# A minibinder on the helical face of an archaeal DUF3368 protein

The surface in question was a patch of helices and loops, with methionines, isoleucines and aromatic rings flanked by charged side chains. It belonged to our target, a DUF3368 domain-containing protein from Archaea, and a 64-residue minibinder covered it with two helices. Every structure and change in binding described here was predicted by a computational model, and none was observed in an experiment.

The target sequence, possibly one domain of the protein: MYNVILMDACTAILLAKASVLESTARTFEVVLPKSVYEEVLAGKEKKFAEALLTERLVQNKTIKVKDVENKKMRDMIKHDFGMGIGEADTITLAFEEDQMVATDNKQGRKAAYINTLKLIGSPEIVVALMKMGKISKDKAKQSLKILKNEGWFNDLLIEKTVEEIENVRN

The starting binder: SLSEEDLELFEQFASGFIKRLNRFIEEQKEKGSDDVDMDEVLDRISRFSAFMTKSFFNNEEEEQ

In silico complex, binder last:
Amino acid sequence: MYNVILMDACTAILLAKASVLESTARTFEVVLPKSVYEEVLAGKEKKFAEALLTERLVQNKTIKVKDVENKKMRDMIKHDFGMGIGEADTITLAFEEDQMVATDNKQGRKAAYINTLKLIGSPEIVVALMKMGKISKDKAKQSLKILKNEGWFNDLLIEKTVEEIENVRN
Amino acid sequence: SLSEEDLELFEQFASGFIKRLNRFIEEQKEKGSDDVDMDEVLDRISRFSAFMTKSFFNNEEEEQ
């Protein structure tokens, strides 16, 4: 039932902005690479509410933190796909753990696809939460609106996701 | 021309990819479909092969 999800900083912050990060972390086993958590801590110095929430969830062990072991693989992924260290660590840790990666970044999604890693984005996470009864249909719609406004999502992707929610009987 | 470290990394990428591709194919069969999407399988193989060639045999930038 519960899947492990390796999550990058951008996706964690987007889910926090959409008010579903805690629901995600209590439904799935969310793991952040150490470098991703360090990015979150840097945002805490600027008192961003999303960073404070993420830190609290790590401190109460609702979100786990792991370090990447294969730094050579991480460096190659970072270089060859042109991504930040947090995204590269997320892909690499998913490779090491043989687990799902959550990223909304184009380069991260490309790296996951090319390596045939299981991949999920924040709009799909919102739908999963609603289908599992963790959030209401109204909450899911509100969260998707926030993701559309805060992220760089393809309009067709959001439209398809809204249709999927509308077709659920709740 | 690949160092021992590069060969080990090459093998890690390749074995990981093969394992996950086989799982992808088996999951399609388990969902009651006798038809595996061969276009997607071939696309994944092609893109992974290009990635491996670029990463291990082309050191830097594209010619374009």

The binder's first helix ran from the target's Lys72, past Met73 and Met76, to the loops around Asp98 and Thr116. Its second helix lay along the target's Tyr113, Ile114, Phe81 and Asp80. A script chose the swaps, and each variant was built on and compared with the best design so far, which we will call the reference.

## The first helix, from the methionines to the loops

We began with alanine in place of the binder's Phe13, whose ring rested on the target's Met73, Met76 and Ile77. Computed binding went down sharply, and the model could no longer place the binder reliably. A methyl group presumably left too much of that hydrophobic patch uncovered.

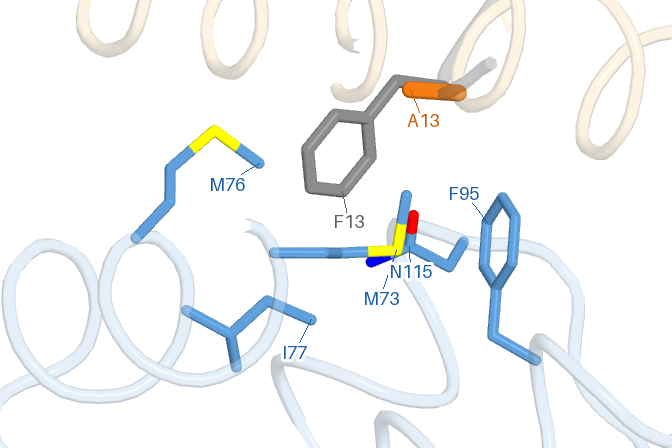
Alanine in place of Phe13 near the target's Met73, Met76 and Ile77, with the old side chain gray, the new one orange and target residues blue. Only one of the repeated predictions is pictured each time, with dashes for its possible hydrogen bonds; the description keeps to bonds found in a majority of the models.

Next came histidine in place of Arg20, which lay against the target's Phe95, Thr116 and Leu117 and hydrogen-bonded to the backbone of Asn115. The swap was predicted to improve binding, and this variant became the reference. His20 kept those contacts, touched Asp98 and added a hydrogen bond to the backbone of Phe95. A compact ring with two nitrogens seemed well suited to bridging the two stretches of backbone. The binder's Arg23 also reached the target's Thr116 backbone, while its Lys19 and Glu27 lost their salt bridges.

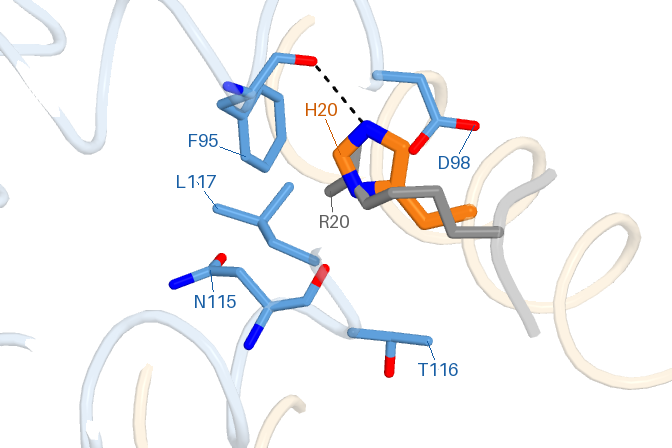
Histidine in place of Arg20, among the target's Phe95, Asp98, Asn115, Thr116 and Leu117.

## Contacts on both helices

One variant combined glutamine in place of Glu5, which formed a salt bridge with the target's Lys72, and leucine in place of Phe51, which sat against its Asp80, Phe81 and Ile114. Computed binding fell steeply, and no dependable pose emerged. The missing charge, the smaller hydrophobic side chain or both could have been responsible.

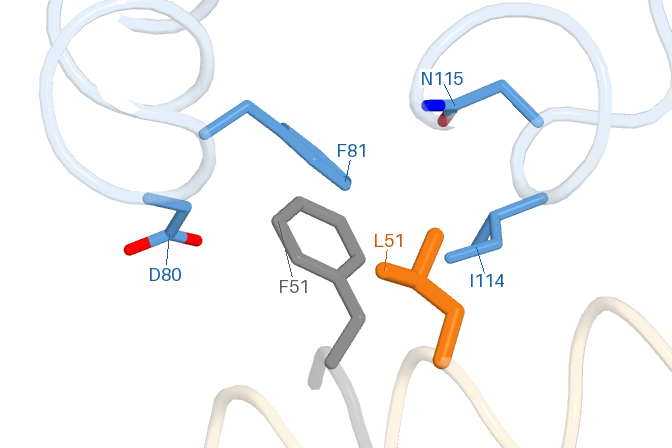
Leucine in place of Phe51, beside the target's Asp80, Phe81 and Ile114.

Threonine in place of His20, the link between the target's Phe95 and Asn115 backbones, came with glutamine in place of Glu40, which only grazed its Tyr113. Together they were predicted to impair binding severely. Gln40 remained marginal, while Thr20 held on to Asn115 and Thr116 but lost Phe95, Asp98 and Leu117. Threonine's short reach was the likelier cause, though the swaps were not separated.

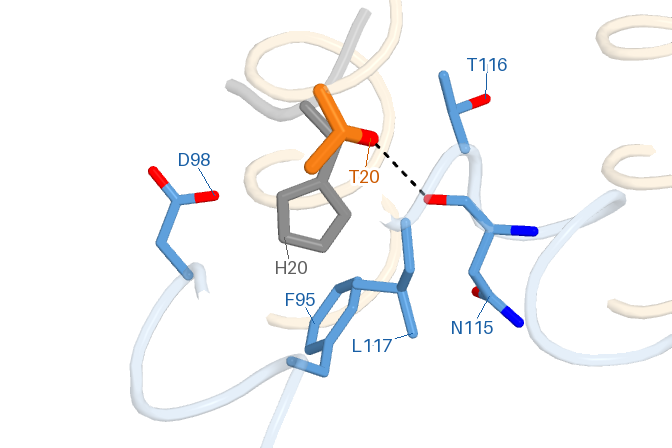
Threonine in place of His20, with the target's Phe95, Asn115 and Thr116.

## Around the end of the second helix

Then we had leucine in place of Asn58, a binder loop residue with no lasting hold on the target. Computed binding stayed about level, and the reference stood. The leucine found no steady partner either, so its hydrophobic surface apparently had nothing to cover.

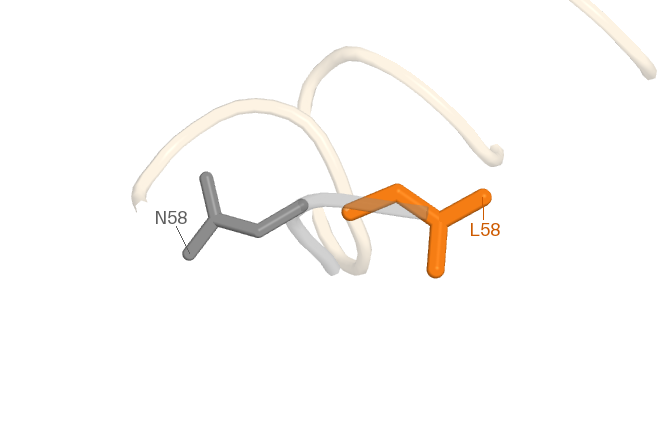
Leucine in place of Asn58, with no target residue close enough to be drawn.

Phenylalanine went in place of Ser55, which nestled against the target's Met76 and hydrogen-bonded to Asp80. Down went computed binding, by a wide margin, and the binder's position became uncertain. The ring could not make serine's hydrogen bond and was probably too bulky for the space.

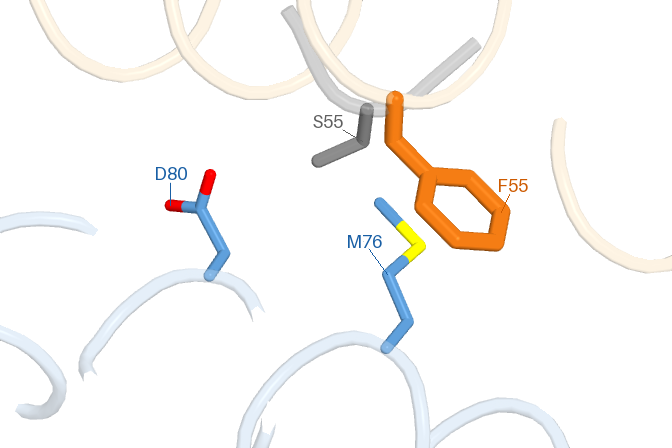
Phenylalanine in place of Ser55, next to the target's Met76 and Asp80.

Proline in place of that same Ser55 was paired with alanine in place of Phe24, which leaned on the target's Thr116. This variant was predicted to impair binding heavily and had no trustworthy pose. Proline lacks the hydroxyl and tends to disrupt helices, while alanine offers Thr116 little cover, so either swap might have been at fault.

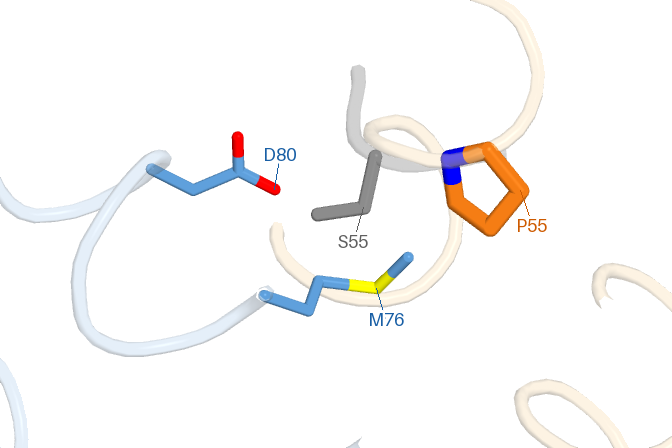
Proline in place of Ser55 by the target's Met76 and Asp80, with the variant laid onto the earlier design's pose.

## Around Met76 and Asp80

We returned to the first helix with methionine in place of Phe13, which by now touched the target's Phe95 as well as Met73, Met76 and Ile77. Computed binding went down. Of those partners, Met13 kept only Met73. The binder's Asp6 gained a salt bridge to Lys72 and its Phe51 reached Ile77, but these did not compensate. A slender, flexible chain seemed to fill the patch less well than a ring.

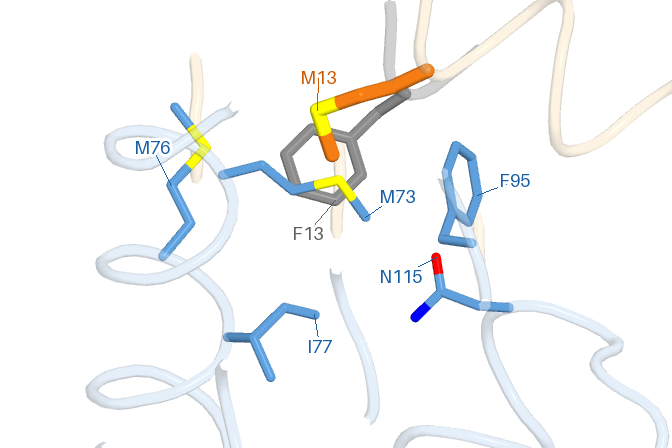
Methionine in place of Phe13, facing the target's Met73, Met76, Ile77 and Phe95.

Arginine in place of Asn59 changed another binder loop residue that had no regular contact with the target. Predicted binding hardly moved, and the swap was not kept. Arg59 just brushed the target's Met76, probably too lightly to matter.

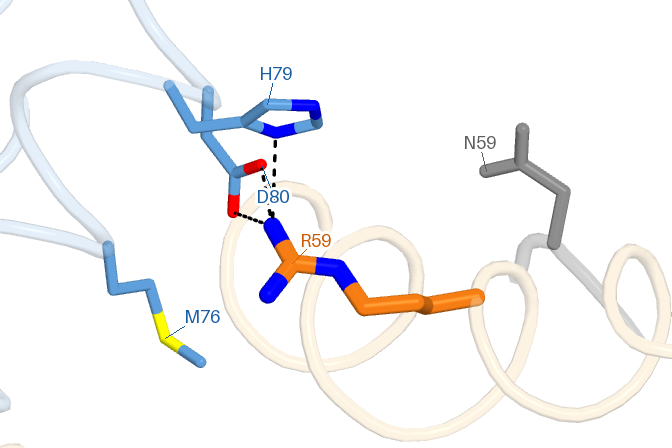
Arginine in place of Asn59 near the target's Met76, His79 and Asp80, with the old binder laid onto the new pose.

Another variant had arginine in place of His20, which bonded to the target's Phe95 and Asn115 backbones, and alanine in place of Ser55, the partner of its Met76 and Asp80. The pair was predicted to impair binding. Arg20 lacked the bond to Phe95, and Ala55 still touched Met76 but could not bond to Asp80. The salt bridges from the binder's Lys19 and Glu27 returned. Undoing the earlier histidine gain might have explained the decline by itself, leaving the value of the serine's hydroxyl unsettled.

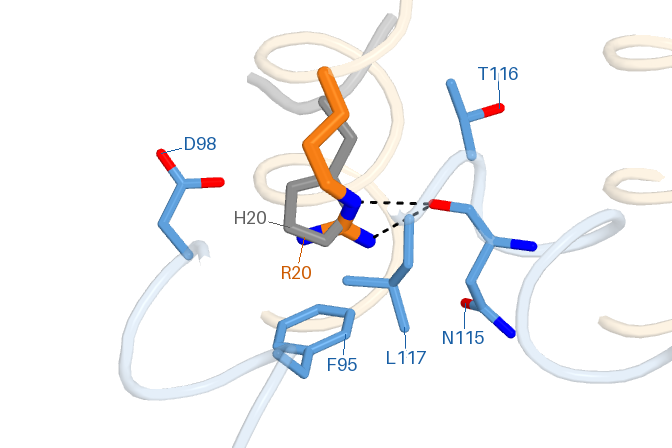
Arginine in place of His20, against the target's Phe95, Asn115, Thr116 and Leu117.

## The second helix along Tyr113 and Ile114

Here lysine went in place of Arg47, which lay on the target's Tyr113, and tryptophan in place of Phe51, which met its Asp80, Phe81 and Ile114. Computed binding went up, and both swaps passed into the new reference. Lys47 simply kept the Tyr113 contact. Trp51 retained the old partners, extended to Met76, Ile77 and Asn115, and hydrogen-bonded to Asp80, although the binder's Leu9 left Met76. A larger ring carrying an NH plausibly suited this hydrophobic hollow with an acid at its rim, but neither swap was tested alone.

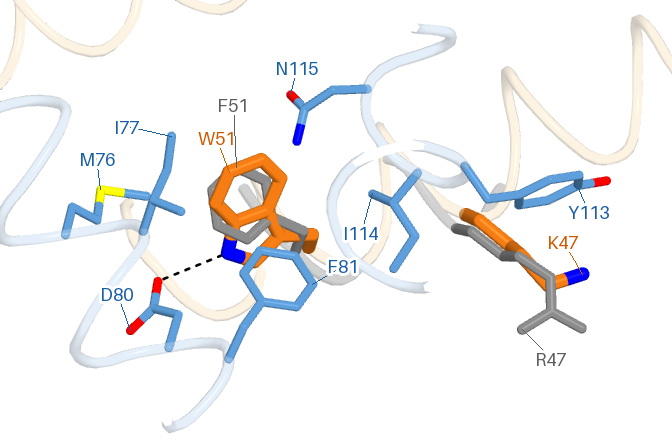
Tryptophan in place of Phe51 and lysine in place of Arg47, with the target's Met76, Ile77, Asp80, Phe81, Tyr113 and Ile114.

Tryptophan also appeared in place of Arg44, which lay along the target's Tyr113 and Thr116, hydrogen-bonding to the backbone of the former and to the latter. The result was a large drop in computed binding. Trp44 kept the packing and the backbone bond but lost the bond to Thr116. Elsewhere, the binder's Phe17, Phe24 and Trp51 came away from Asn115, Thr116 and Ile77, respectively. The rigid ring may have nudged both helices out of position.

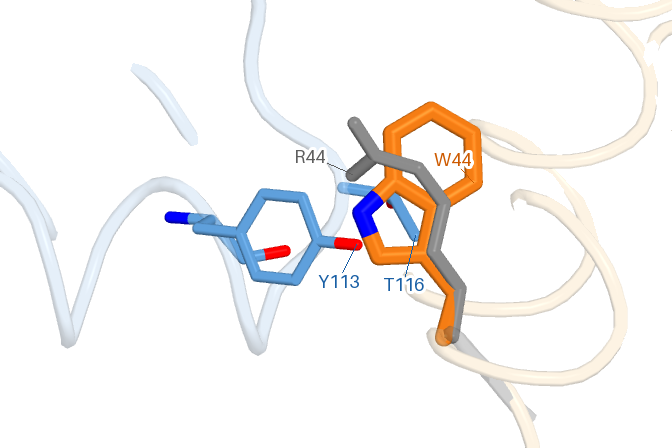
Tryptophan in place of Arg44, beside the target's Tyr113 and Thr116.

## The loops around Asp98 and Thr116

Isoleucine in place of His20, with its bonds to the target's Phe95 and Asn115 backbones, was combined with tyrosine in place of Arg23. That arginine formed a salt bridge with the target's Asp98, bonded to the Thr116 backbone and lay against Lys118 despite their like charges. This variant was predicted to impair binding greatly, and the model settled on no convincing complex. Both swaps altered a polar network, and their shares of the loss could not be told apart.

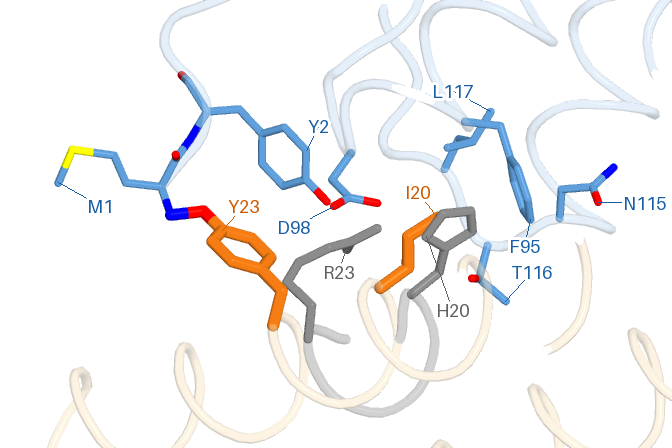
Isoleucine in place of His20 and tyrosine in place of Arg23, near the target's Phe95, Asp98, Asn115 and Thr116.

Leucine in place of His20 then changed that backbone-bonding residue on its own. Computed binding went far down. Leu20 still touched the target's Phe95, Asp98, Thr116 and Leu117, but made neither hydrogen bond. The binder's Arg23 also turned from Thr116 toward the target's Tyr2 and the backbone of Asp98. Filling the space was apparently not enough when the backbone groups were left without a partner.

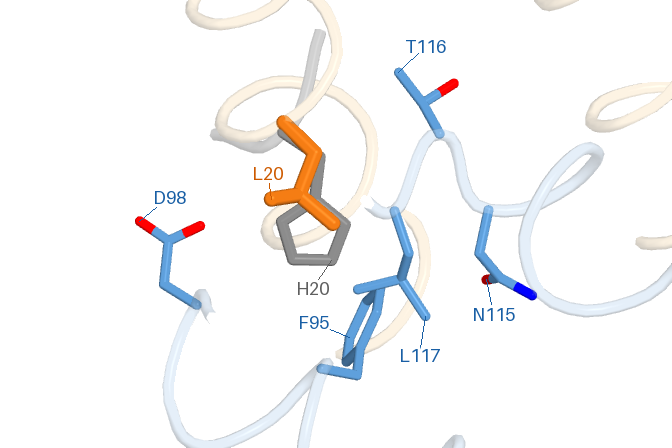
Leucine in place of His20, surrounded by the target's Phe95, Asp98, Asn115, Thr116 and Leu117.

One residue away came threonine in place of Lys19, which at this stage only skimmed the target's Glu96 and Asp98. Computed binding was essentially unchanged, so the reference kept its lysine. Thr19 barely reached Asp98, and with the original salt bridge already gone there was probably little to lose.

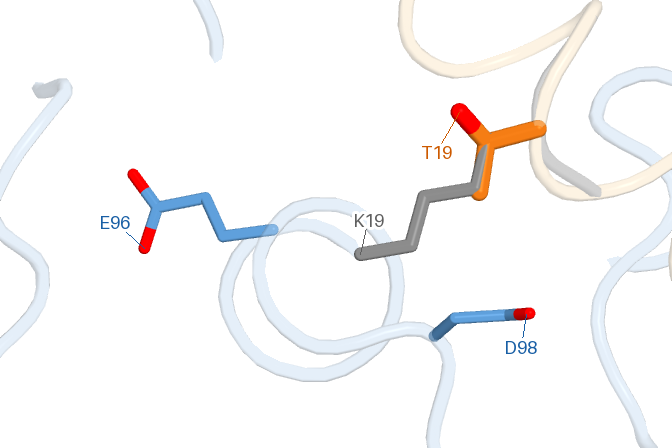
Threonine in place of Lys19, near the target's Glu96 and Asp98.

## The flanks of the hydrophobic patch

Alanine in place of Lys47, which rested on the target's Tyr113, arrived with leucine in place of Phe48, which lightly touched its Ile114 and Asn115. Computed binding fell a long way. Ala47 lost Tyr113 and only grazed Ile114, while Leu48 stayed as peripheral as its predecessor. The binder's Trp51 also lost Ile77 and Asn115. One or both of the old residues may have helped to seat the tryptophan.

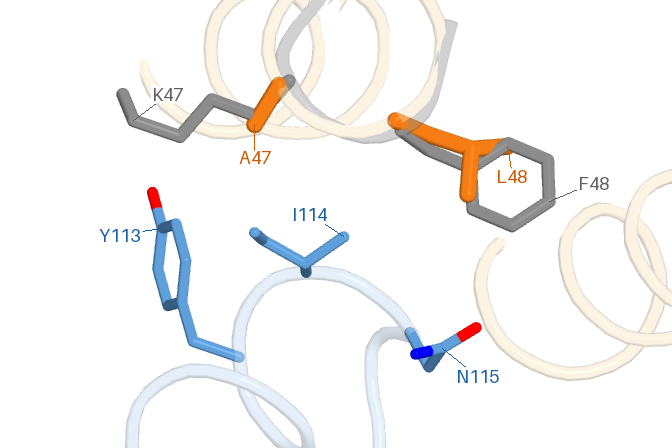
Leucine in place of Phe48 and alanine in place of Lys47, alongside the target's Tyr113, Ile114 and Asn115.

Near the binder's N-terminus, threonine went in place of Glu5, the salt-bridge partner of the target's Lys72, and arginine in place of Leu9, which lay on Lys72 and Met73. The combination was predicted to impair binding drastically. Thr5 made no steady contact, and Arg9 gave up the packing while bringing a positive charge close to Lys72. Together they seemed to turn attraction into repulsion.

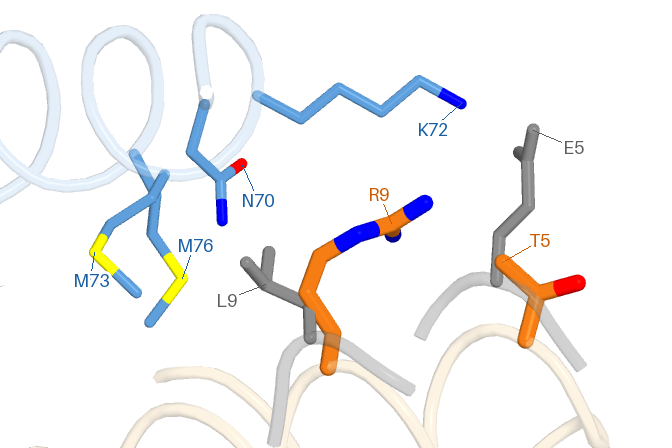
Arginine in place of Leu9 and threonine in place of Glu5, by the target's Lys72 and Met73.

Asparagine in place of Asp6, which scarcely touched the target's Lys72, accompanied leucine in place of Phe13, the ring on its Met73, Met76, Ile77 and Phe95. Computed binding held roughly steady, and neither swap was carried forward. Asn6 had no lasting contact, while Leu13 kept those partners except Ile77, and the binder's Glu27 regained its salt bridge to Lys118. Branched leucine appeared to cover the patch better than methionine had, though the rest of the binder differed between the two tests.

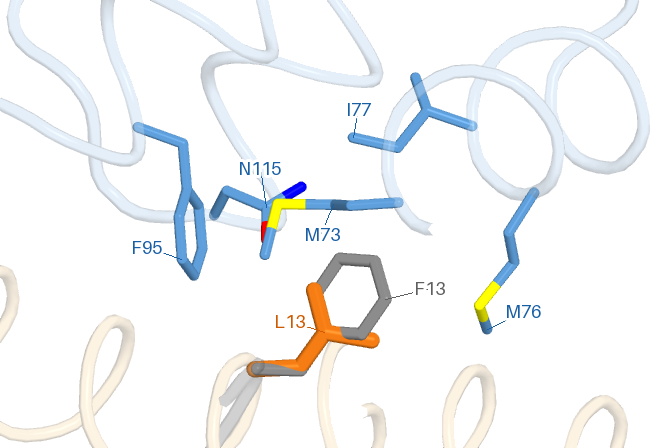
Leucine in place of Phe13, with the target's Met73, Met76, Ile77 and Phe95.

Histidine in place of Phe17, which pressed on the target's Asn115 and Thr116, was joined by leucine in place of Arg44, which packed and hydrogen-bonded along its Tyr113 and Thr116. Computed binding plunged, and no reliable pose was found. Leucine could not supply arginine's hydrogen bonds and histidine offered a smaller, more polar ring, so either might have loosened the hold on this stretch.

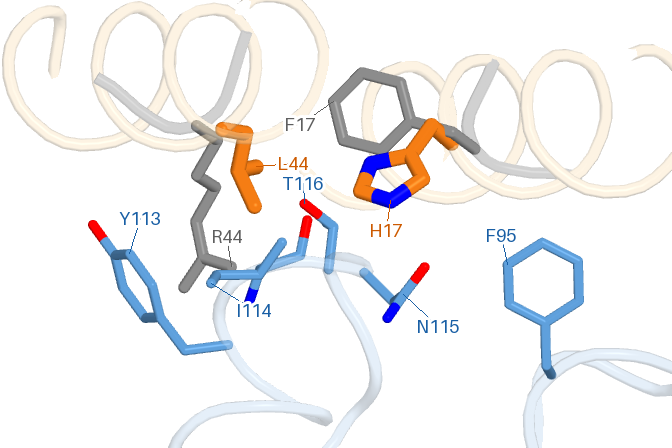
Histidine in place of Phe17 and leucine in place of Arg44 near the target's Tyr113, Asn115 and Thr116, with the variant laid onto the earlier design's pose.

## The whole interface

The best design carried histidine in place of Arg20, lysine in place of Arg47 and tryptophan in place of Phe51. Its computed binding was far above that of the starting binder, and its interface was modelled with confidence.

Its sequence: SLSEEDLELFEQFASGFIKHLNRFIEEQKEKGSDDVDMDEVLDRISKFSAWMTKSFFNNEEEEQ

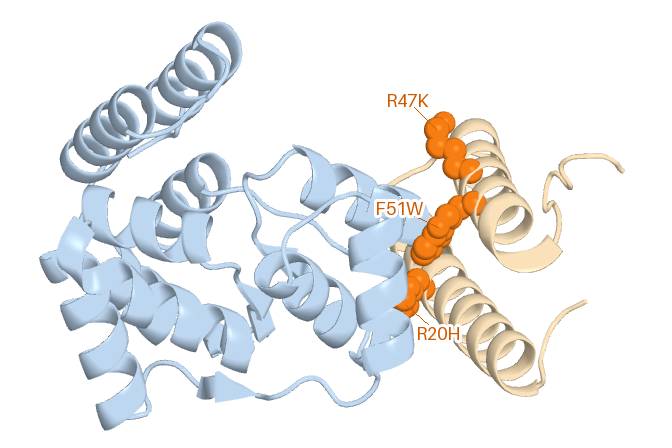
The whole final complex, with the target pale blue, the binder pale orange and the side chains that differ from the start as orange spheres.

So what did this target want? The predictions favored broad hydrophobic cover over its Met73, Met76, Ile77, Phe81 and Ile114. At binder position 13, that meant phenylalanine or perhaps leucine, rather than alanine or methionine. At position 51 they pointed to tryptophan, which could also bond to Asp80, though it came together with Lys47 on the target's Tyr113.

Along the loops, the predictions favored well-placed hydrogen bonds. Histidine at binder position 20 linked the target's Phe95 and Asn115 backbones, and arginine at 44 held Tyr113 and Thr116. Position 55 appeared to need a small side chain, with serine able to reach Asp80. Evidence from paired swaps, which was less direct, supported keeping the binder's Glu5 and Leu9 by Lys72, Phe17 and Phe24 on Thr116, and Arg23 at Asp98.

The model argued against a purely hydrophobic side chain at 20, bulky rings at 44 or 55, and probably a positive charge facing the target's Lys72. The swaps tried at binder positions 19, 58 and 59, on the fringe of the interface, made little difference to predicted binding.